# Side-chain replacements in a minibinder against the ribonuclease VapC

The target was the ribonuclease VapC from the PVC group, with the sequence: MKLLDTSVLIHLQREWTRDEDGPVHAYLRDHGSEEFSISVITSLEFLEGYAQVAEGERFLEPFPQIEVTRGVARSASRIRRSLRQRGEMIGDFDILIAATALVAGVPLVTDNTQHFERVEGLVMERYR

The starting design, a 64-residue minibinder, had the sequence: MDIFENLNEEDLKELEEFLRHMIEMVKEKEEETGGPLSERQMRFLDLMFELFFNSFIRRVERRQ

Predicted structure:
């Protein structure tokens, strides 16, 4: 199982809207035996872009949504403290997504490696 | 074991919603373009189906 970053979902939706052969579609097809999940934080960020939430929700249906549990919150607290002490802060939503991947023990699929590489122990995969 | 023999009411509702939403996506796109889906758009829907059913089957199986 692998966790998809919010930008991956946004790019996937754009490939549909624009009728394009894109790197996200190609990546997901090439890994078609894998299960892909998202954080509920990704649902928050993705659905924020829709005036009608139902129109966005249908793109999310293939992807199980992982809750922000107490375990994820504790992991996120440790990550945030570490990043602050190093002067390497990233956004709080990115911290929650990274914590979700760490607690689940799964790679994060993202093209935003410069932010997420600051999180110790996070395994990342790029889709392009 | 046949996966369909183990579907509960919530599973069937989820499956129905997914299928309805995919049909809605097709209808909306055909209305926008004035014609049938492109080959790329069909491949996109094939991917959505593959991803959904891969997840759906695994969730039903984990209850066994």
């Amino acid at each position: 199982m692998k966790l998809l970053d919010t930008s991956v979902l946004i790019h996937l939706q754009r490939e549909w809207t624009r009728d394009e052969d894109g790197p996200v579609h190609a990546y997901l097809r090439d890994h078609g035996s894998e299960e892909f999940s998202i954080s509920v934080i990704t649902s928050l960020e993705f659905l924020e872009g829709y005036a009608q939430v139902a129109e966005g929700e249908r793109f999310l249906e293939p992807f199980p949504q992982i809750e922000v549990t107490r375990g994820v919150a504790r992991s996120a607290s440790r990550i945030r403290r570490s990043l602050r002490q190093r002067g390497e802060m990233i956004g709080d939503f990115d911290i929650l997504i990274a914590a979700t991947a760490l607690v689940a023990g799964v790679p994060l699929v993202t093209d935003n490696t410069q932010h997420f590489e600051r999180v110790e122990g996070l395994v990342m995969e790029r889709y392009r | 074991m046949d996966i369909f023999e183990n579907l509960n009411e919530e599973d069937l509702k989820e499956l129905e919603e997914f299928l309805r939403h995919m049909i809605e996506m097709v209808k909306e796109k055909e209305e926008e373009t004035g014609g049938p889906l492109s080959e790329r758009q069909m491949r996109f829907l094939d991917l959505m189906f593959e991803l959904f059913f891969n997840s759906f089957i695994r969730r039903v199986e984990r209850r066994q």

The site on the target combined a largely nonpolar surface (L12, W16, L28, F36, F59 and P62–P64) with an acidic loop (D19–D21), a second loop (G32–E35) and the charged helical residues R58 and E61. The binder approached it with two helices, helix 2 supplying most of the contacts. All structures and effects on binding described here were computed, not measured. Each mutant was compared with its parent, the best design up to that point.

## 1. L37A and F44L

Binder L37, in the connecting loop, made no lasting contact, whereas F44 in helix 2 lay against target L12, W16, H25 and F59. Owing to the two replacements, the predicted complex weakened. L44 no longer reached target F59, suggesting that an aromatic ring filled this hydrophobic site better, although L37A may have contributed.

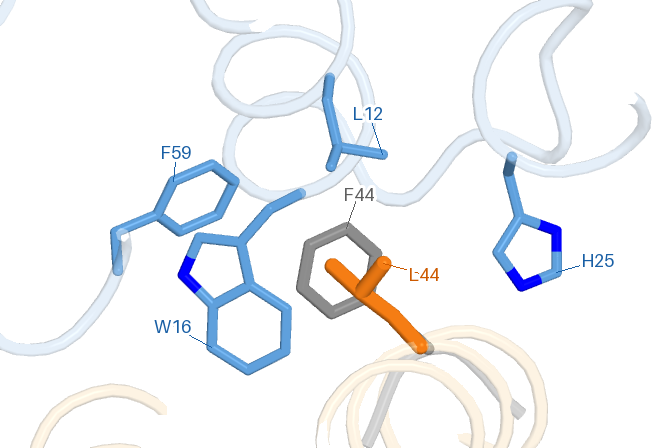
F44L beside target L12, W16, H25 and F59, with the old side chain gray, the new one orange and target residues blue. Only one of the repeated predictions is pictured each time, with dashes for its possible hydrogen bonds; the discussion ignores those that don't recur across predictions.

## 2. R40N, R43K and S55A

In binder helix 2, R40 and R43 formed salt bridges with target D19 and D21, respectively, and S55 hydrogen-bonded to target E35. Together, the replacements increased predicted affinity, and this mutant became the parent.

Both salt bridges and the serine hydrogen bond disappeared, but N40 kept a hydrogen bond to the target D19 backbone and A55 still met target P64. K43 avoided the close approach of like charges with target R29. This relief, or alanine's preference for helices, may have helped, but no replacement was tested alone.

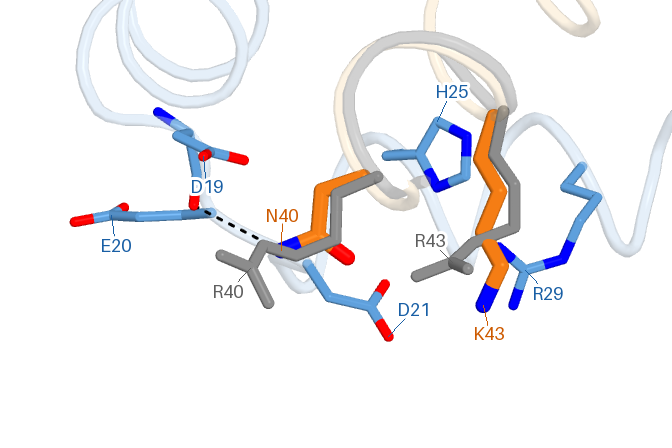
R40N and R43K with target D19, E20, D21, H25 and R29.

## 3. K29I, L47Y and M48P

Binder K29 in helix 1 touched target W16. In helix 2, L47 rested against target H25, L28 and R29, and M48 against F59 and P62. The predicted consequence of replacing them was severe impairment, and the binder could not be placed reliably. Proline, which lacks a backbone amide hydrogen, may have disrupted the main binding helix.

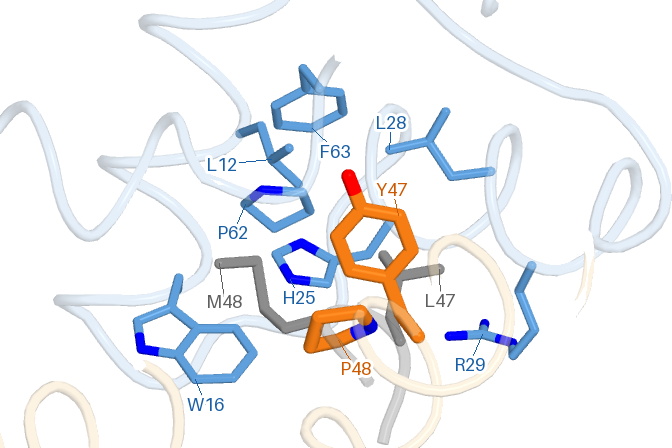
L47Y and M48P with target L12, W16, H25, L28, R29, P62 and F63.

## 4. H21F and E50S

Binder H21 in helix 1 touched target R58 and hydrogen-bonded to E61, while E50 in helix 2 grazed target G32. The pair probably impaired binding greatly, judging from the prediction. F21 contacted target R58 and F59 but could not hydrogen-bond to E61, and S50 made no persistent contact. Losing the histidine's polar bond seemed the likelier cause.

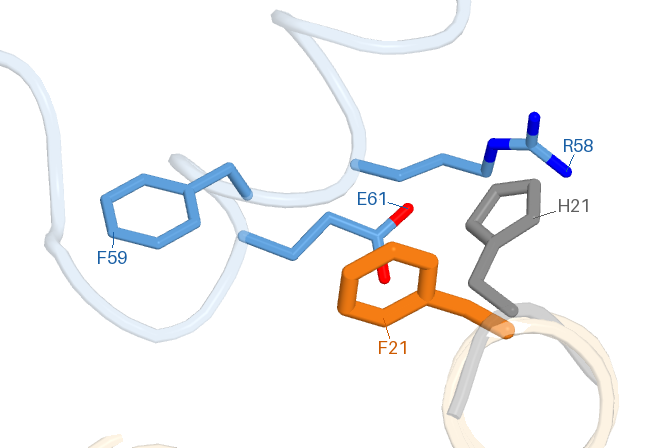
H21F with target R58, F59 and E61.

## 5. M22R, L45A and F52Y

Binder M22 in helix 1 brushed target R58 and E61. In helix 2, L45 lay against target W16, and F52 against E61 and P62. In predicted binding, this mutant was impaired. Y52 preserved its contacts, but R22 and A45 did not engage the target, and binder M25 also lost target W16. Reduced nonpolar cover of that tryptophan was one plausible cause.

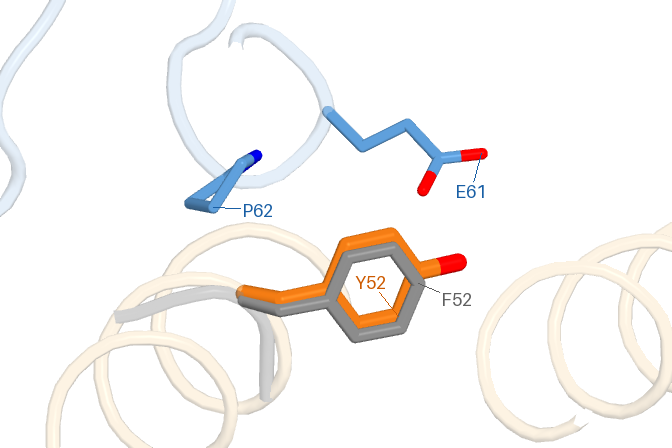
F52Y with target E61 and P62.

## 6. S38T and Q41P

Binder S38, in the loop, hydrogen-bonded to target D19, and Q41, early in helix 2, touched target W16 and D19. According to the prediction, the mutant held the target about as well as the parent, which was retained.

T38 lost the hydrogen bond, while P41 kept both contacts. Binder K29 gained a salt bridge to target D19 and backbone hydrogen bonds to target W16 and T17, perhaps compensating. Proline is also often tolerated in a helix's first turn.

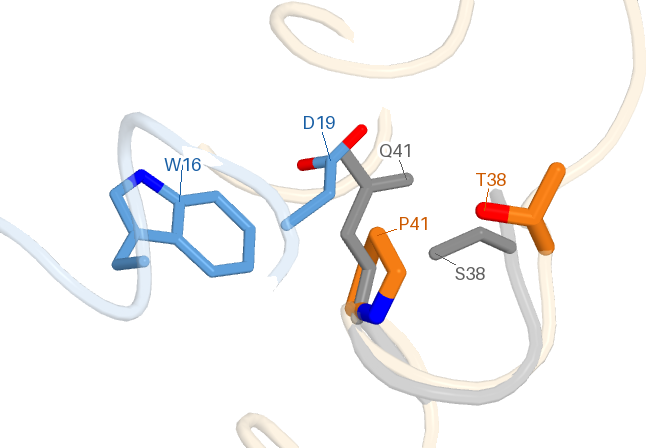
Q41P and S38T with target W16 and D19.

## 7. L45Y, M48Q and F52P

Along binder helix 2, L45 contacted target W16, M48 met F59 and P62, and F52 met E61 and P62. With these replacements, the modelled complex weakened sharply, and no dependable binding arrangement emerged. A mid-helix proline was again a likely culprit, though the other replacements could not be cleared.

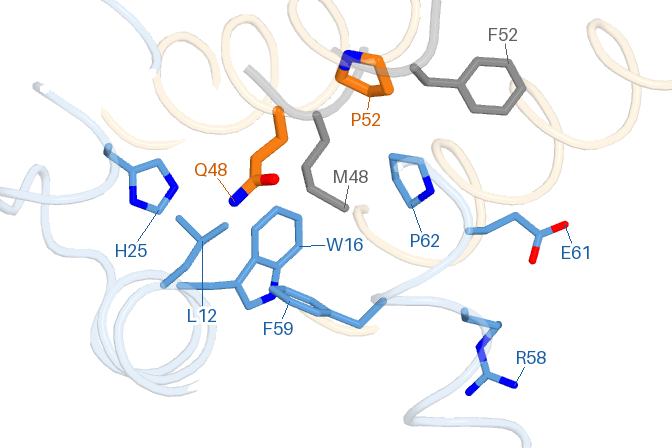
M48Q and F52P with target L12, W16, H25, R58, F59, E61 and P62.

## 8. N40Y and L51W

Binder N40 sat against the target's acidic loop, and L51, further along helix 2, against target F36 and F63. Enlarging both greatly decreased predicted affinity. Y40 reached additionally to target E15 and H25, and W51 exchanged F36 for L12, L28 and P62. However, binder K43 and L47 lost their contacts with target H25, suggesting that the bulky rings disturbed the helix's seating.

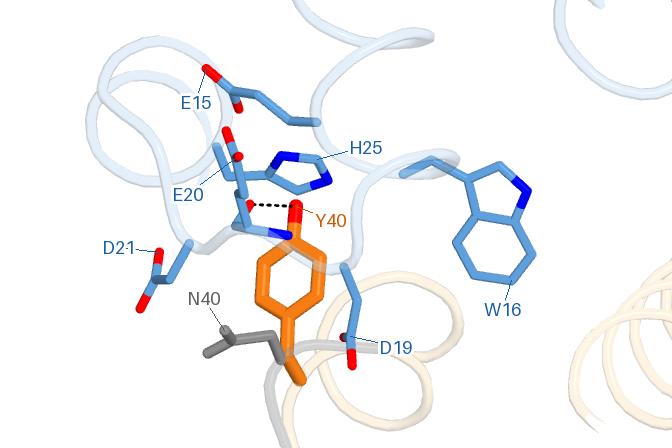
N40Y with target E15, W16, D19, E20, D21 and H25.

## 9. N40D and A55P

In binder helix 2, N40 hydrogen-bonded to the target D19 backbone, and A55 touched target P64. What followed their replacement was a large predicted loss of binding, with the binder's position left uncertain. Aspartate may have been repelled by the acidic loop, and proline may have distorted the helix.

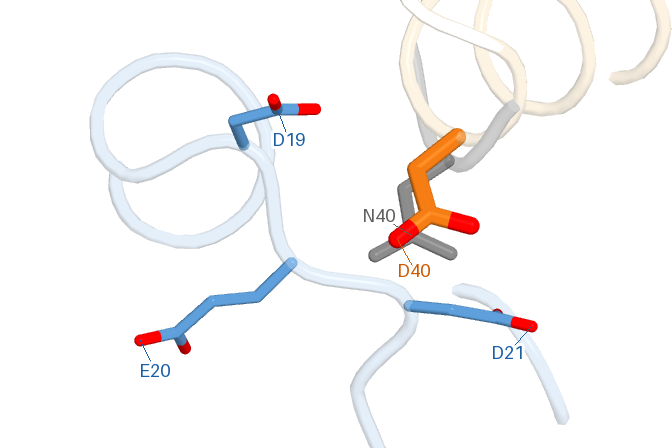
N40D with target D19, E20 and D21.

## 10. F18W and S38A

Binder F18 in helix 1 leaned on target E61, and loop residue S38 hydrogen-bonded to target D19. These replacements were predicted to impair binding severely. Binder W18 additionally reached target P62, A38 lost the hydrogen bond, and binder N40 withdrew from target E20 and D21. Because mutant 6 had tolerated losing the same bond, the larger ring was suspect, although the evidence was indirect.

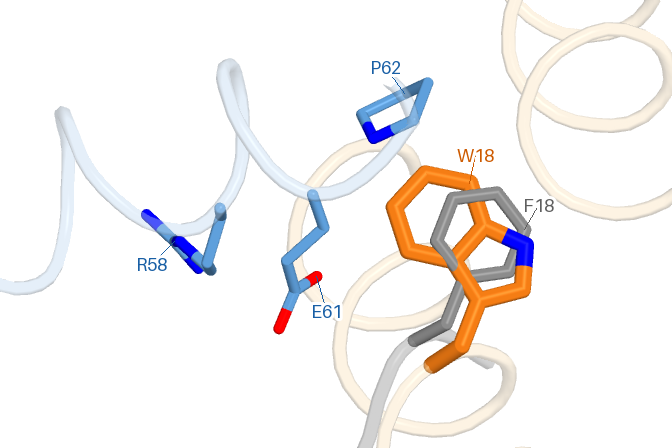
F18W with target R58, E61 and P62.

## 11. E24D and L45F

Binder E24 in helix 1 formed a salt bridge with target R58, and L45 in helix 2 touched target W16. Predicted binding was essentially unchanged, so the parent was kept. The shorter D24 scarcely reached target R58, while F45 maintained the tryptophan contact. A new salt bridge between binder K43 and target D21 may have offset the loss.

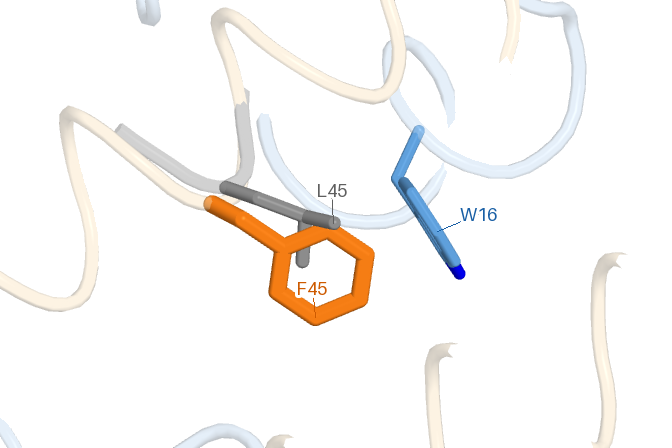
L45F with target W16.

## 12. L45A and A55F

In binder helix 2, L45 and A55 rested against target W16 and P64, respectively. According to the prediction, replacing them made the binder worse at holding the target. F55 found no partner beyond P64, and A45 again lost W16. Alongside mutants 5 and 11, this suggested that position 45 needed a sizeable hydrophobic side chain.

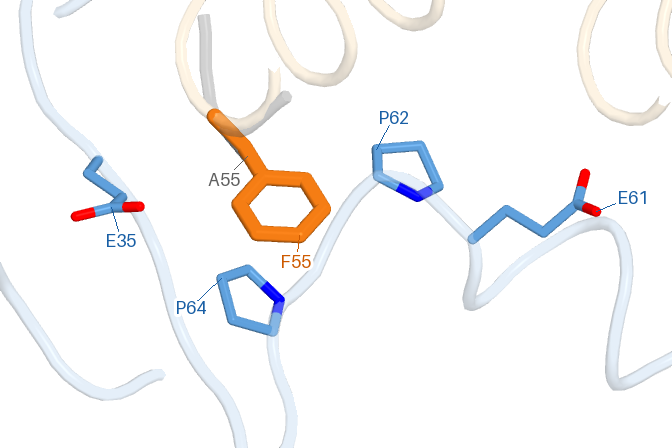
A55F with target E35, E61, P62 and P64.

## 13. E17Q, N40D and R58A

Binder E17 in helix 1 grazed target E61. In helix 2, N40 met the acidic loop, and binder R58 touched target E35 and hydrogen-bonded to the S33 backbone. Owing to these replacements, the predicted complex weakened. Q17 gained a hydrogen bond to target E61, but D40 brought negative charge near target D21, and A58 lost the backbone bond. Either drawback could have outweighed the gain.

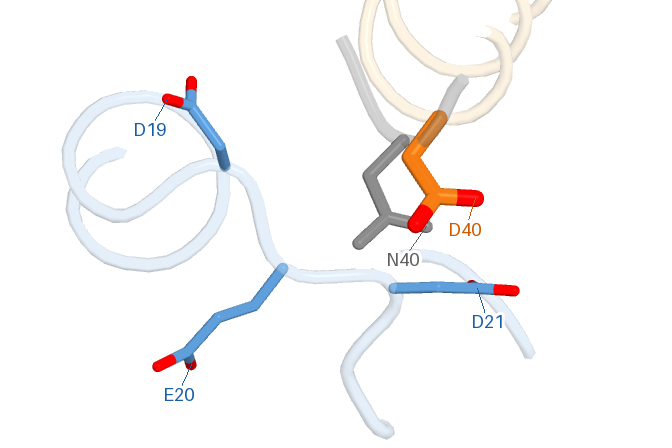
N40D with target D19, E20 and D21.

## 14. M48R and F56L

In binder helix 2, M48 lay against target F59 and P62, whereas F56 had no consistent partner on the target. The replacements increased predicted affinity, and this mutant became the parent.

R48 kept the contact with target P62, formed a salt bridge with E61, and hydrogen-bonded to the backbone of target R58 and F59. Arginine seemed well suited here, since its long aliphatic stem can cover nonpolar surface while its charged tip reaches nearby oxygens. L56 remained clear of the target, making M48R the likelier, though unisolated, source of the gain.

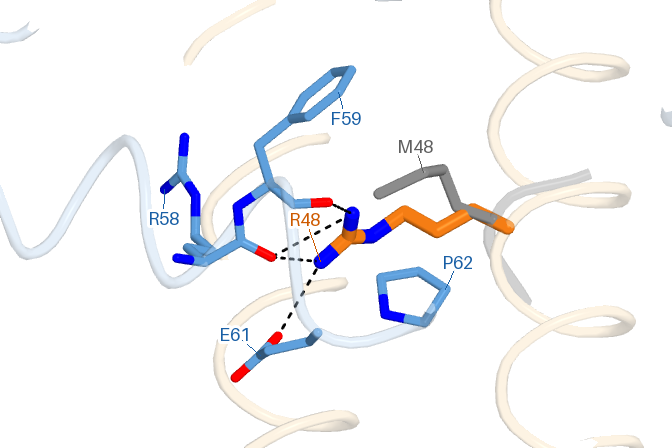
M48R with target R58, F59, E61 and P62.

## 15. E17Q and E50R

Binder E17 in helix 1 lightly touched target E61, and E50 in helix 2 rested against target G32. No net effect on binding was predicted, and the parent was retained. Q17 stayed marginal and R50 lost the contact, suggesting that both positions were peripheral.

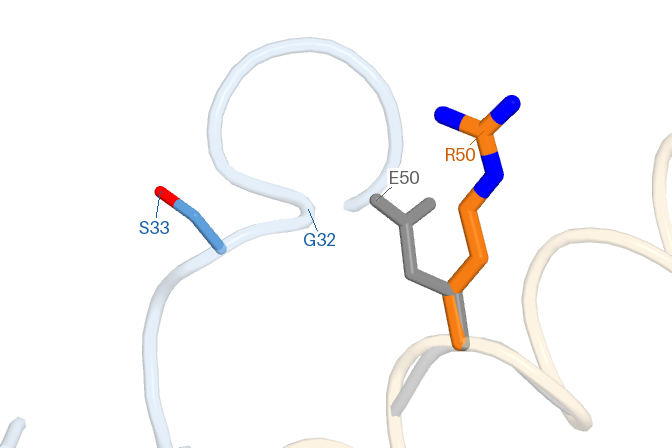
E50R with target G32 and S33.

## 16. E17R and R62Q

Binder E17 again only skimmed target E61, while R62, at the end of helix 2, formed a salt bridge with target E35. The pair made little difference to predicted binding, and the parent stood. R17 did not pair with target E61, and Q62 lost the salt bridge, which was perhaps too exposed to contribute much.

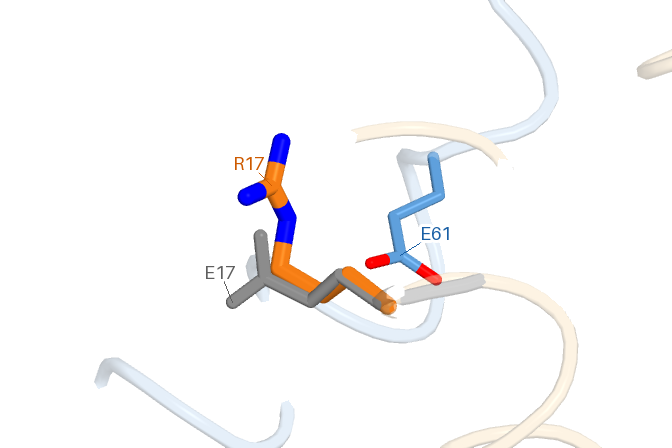
E17R with target E61.

## The resulting design and the target's preferences

The best design was mutant 14, carrying R40N, R43K, M48R, S55A and F56L. Its interface was confidently modelled, and it was predicted to bind better than the starting design.

Its sequence was: MDIFENLNEEDLKELEEFLRHMIEMVKEKEEETGGPLSENQMKFLDLRFELFFNALIRRVERRQ

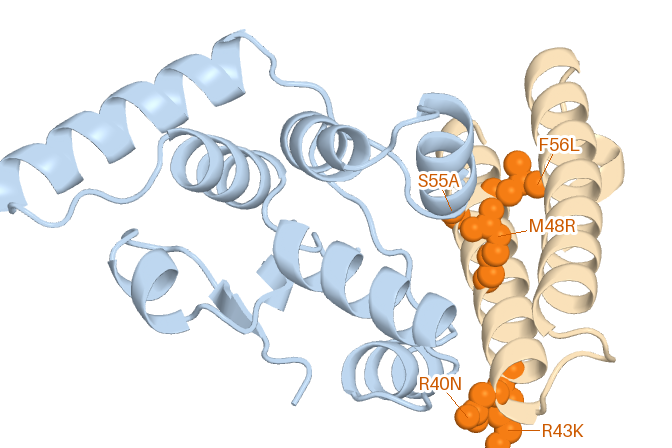
The final complex, with the target pale blue, the binder pale orange and side chains differing from the start as orange spheres.

Although replacements were always tested in groups, the predictions favored an unbroken helix 2 with a well-fitted hydrophobic face. This comprised aromatic F44 against target L12, W16, H25 and F59, leucine or phenylalanine at 45 against target W16, and binder L47, L51, F52 and A55 along the surface from target L28 to P64.

Around this core, they favored binder H21 and R48 as polar partners for target E61, with R48 also bonding to the neighboring backbone, and a compact, neutral N40 at the acidic loop. Binder positions 17, 50 and 62 appeared permissive.

The predictions argued against proline at binder positions 48, 52 and 55, aspartate at 40, phenylalanine at 21, and smaller side chains at 44 or 45. Larger rings at 18, 40 and 51 also accompanied predicted losses despite making extra contacts, so the favored side chains were those that matched the available space and polarity.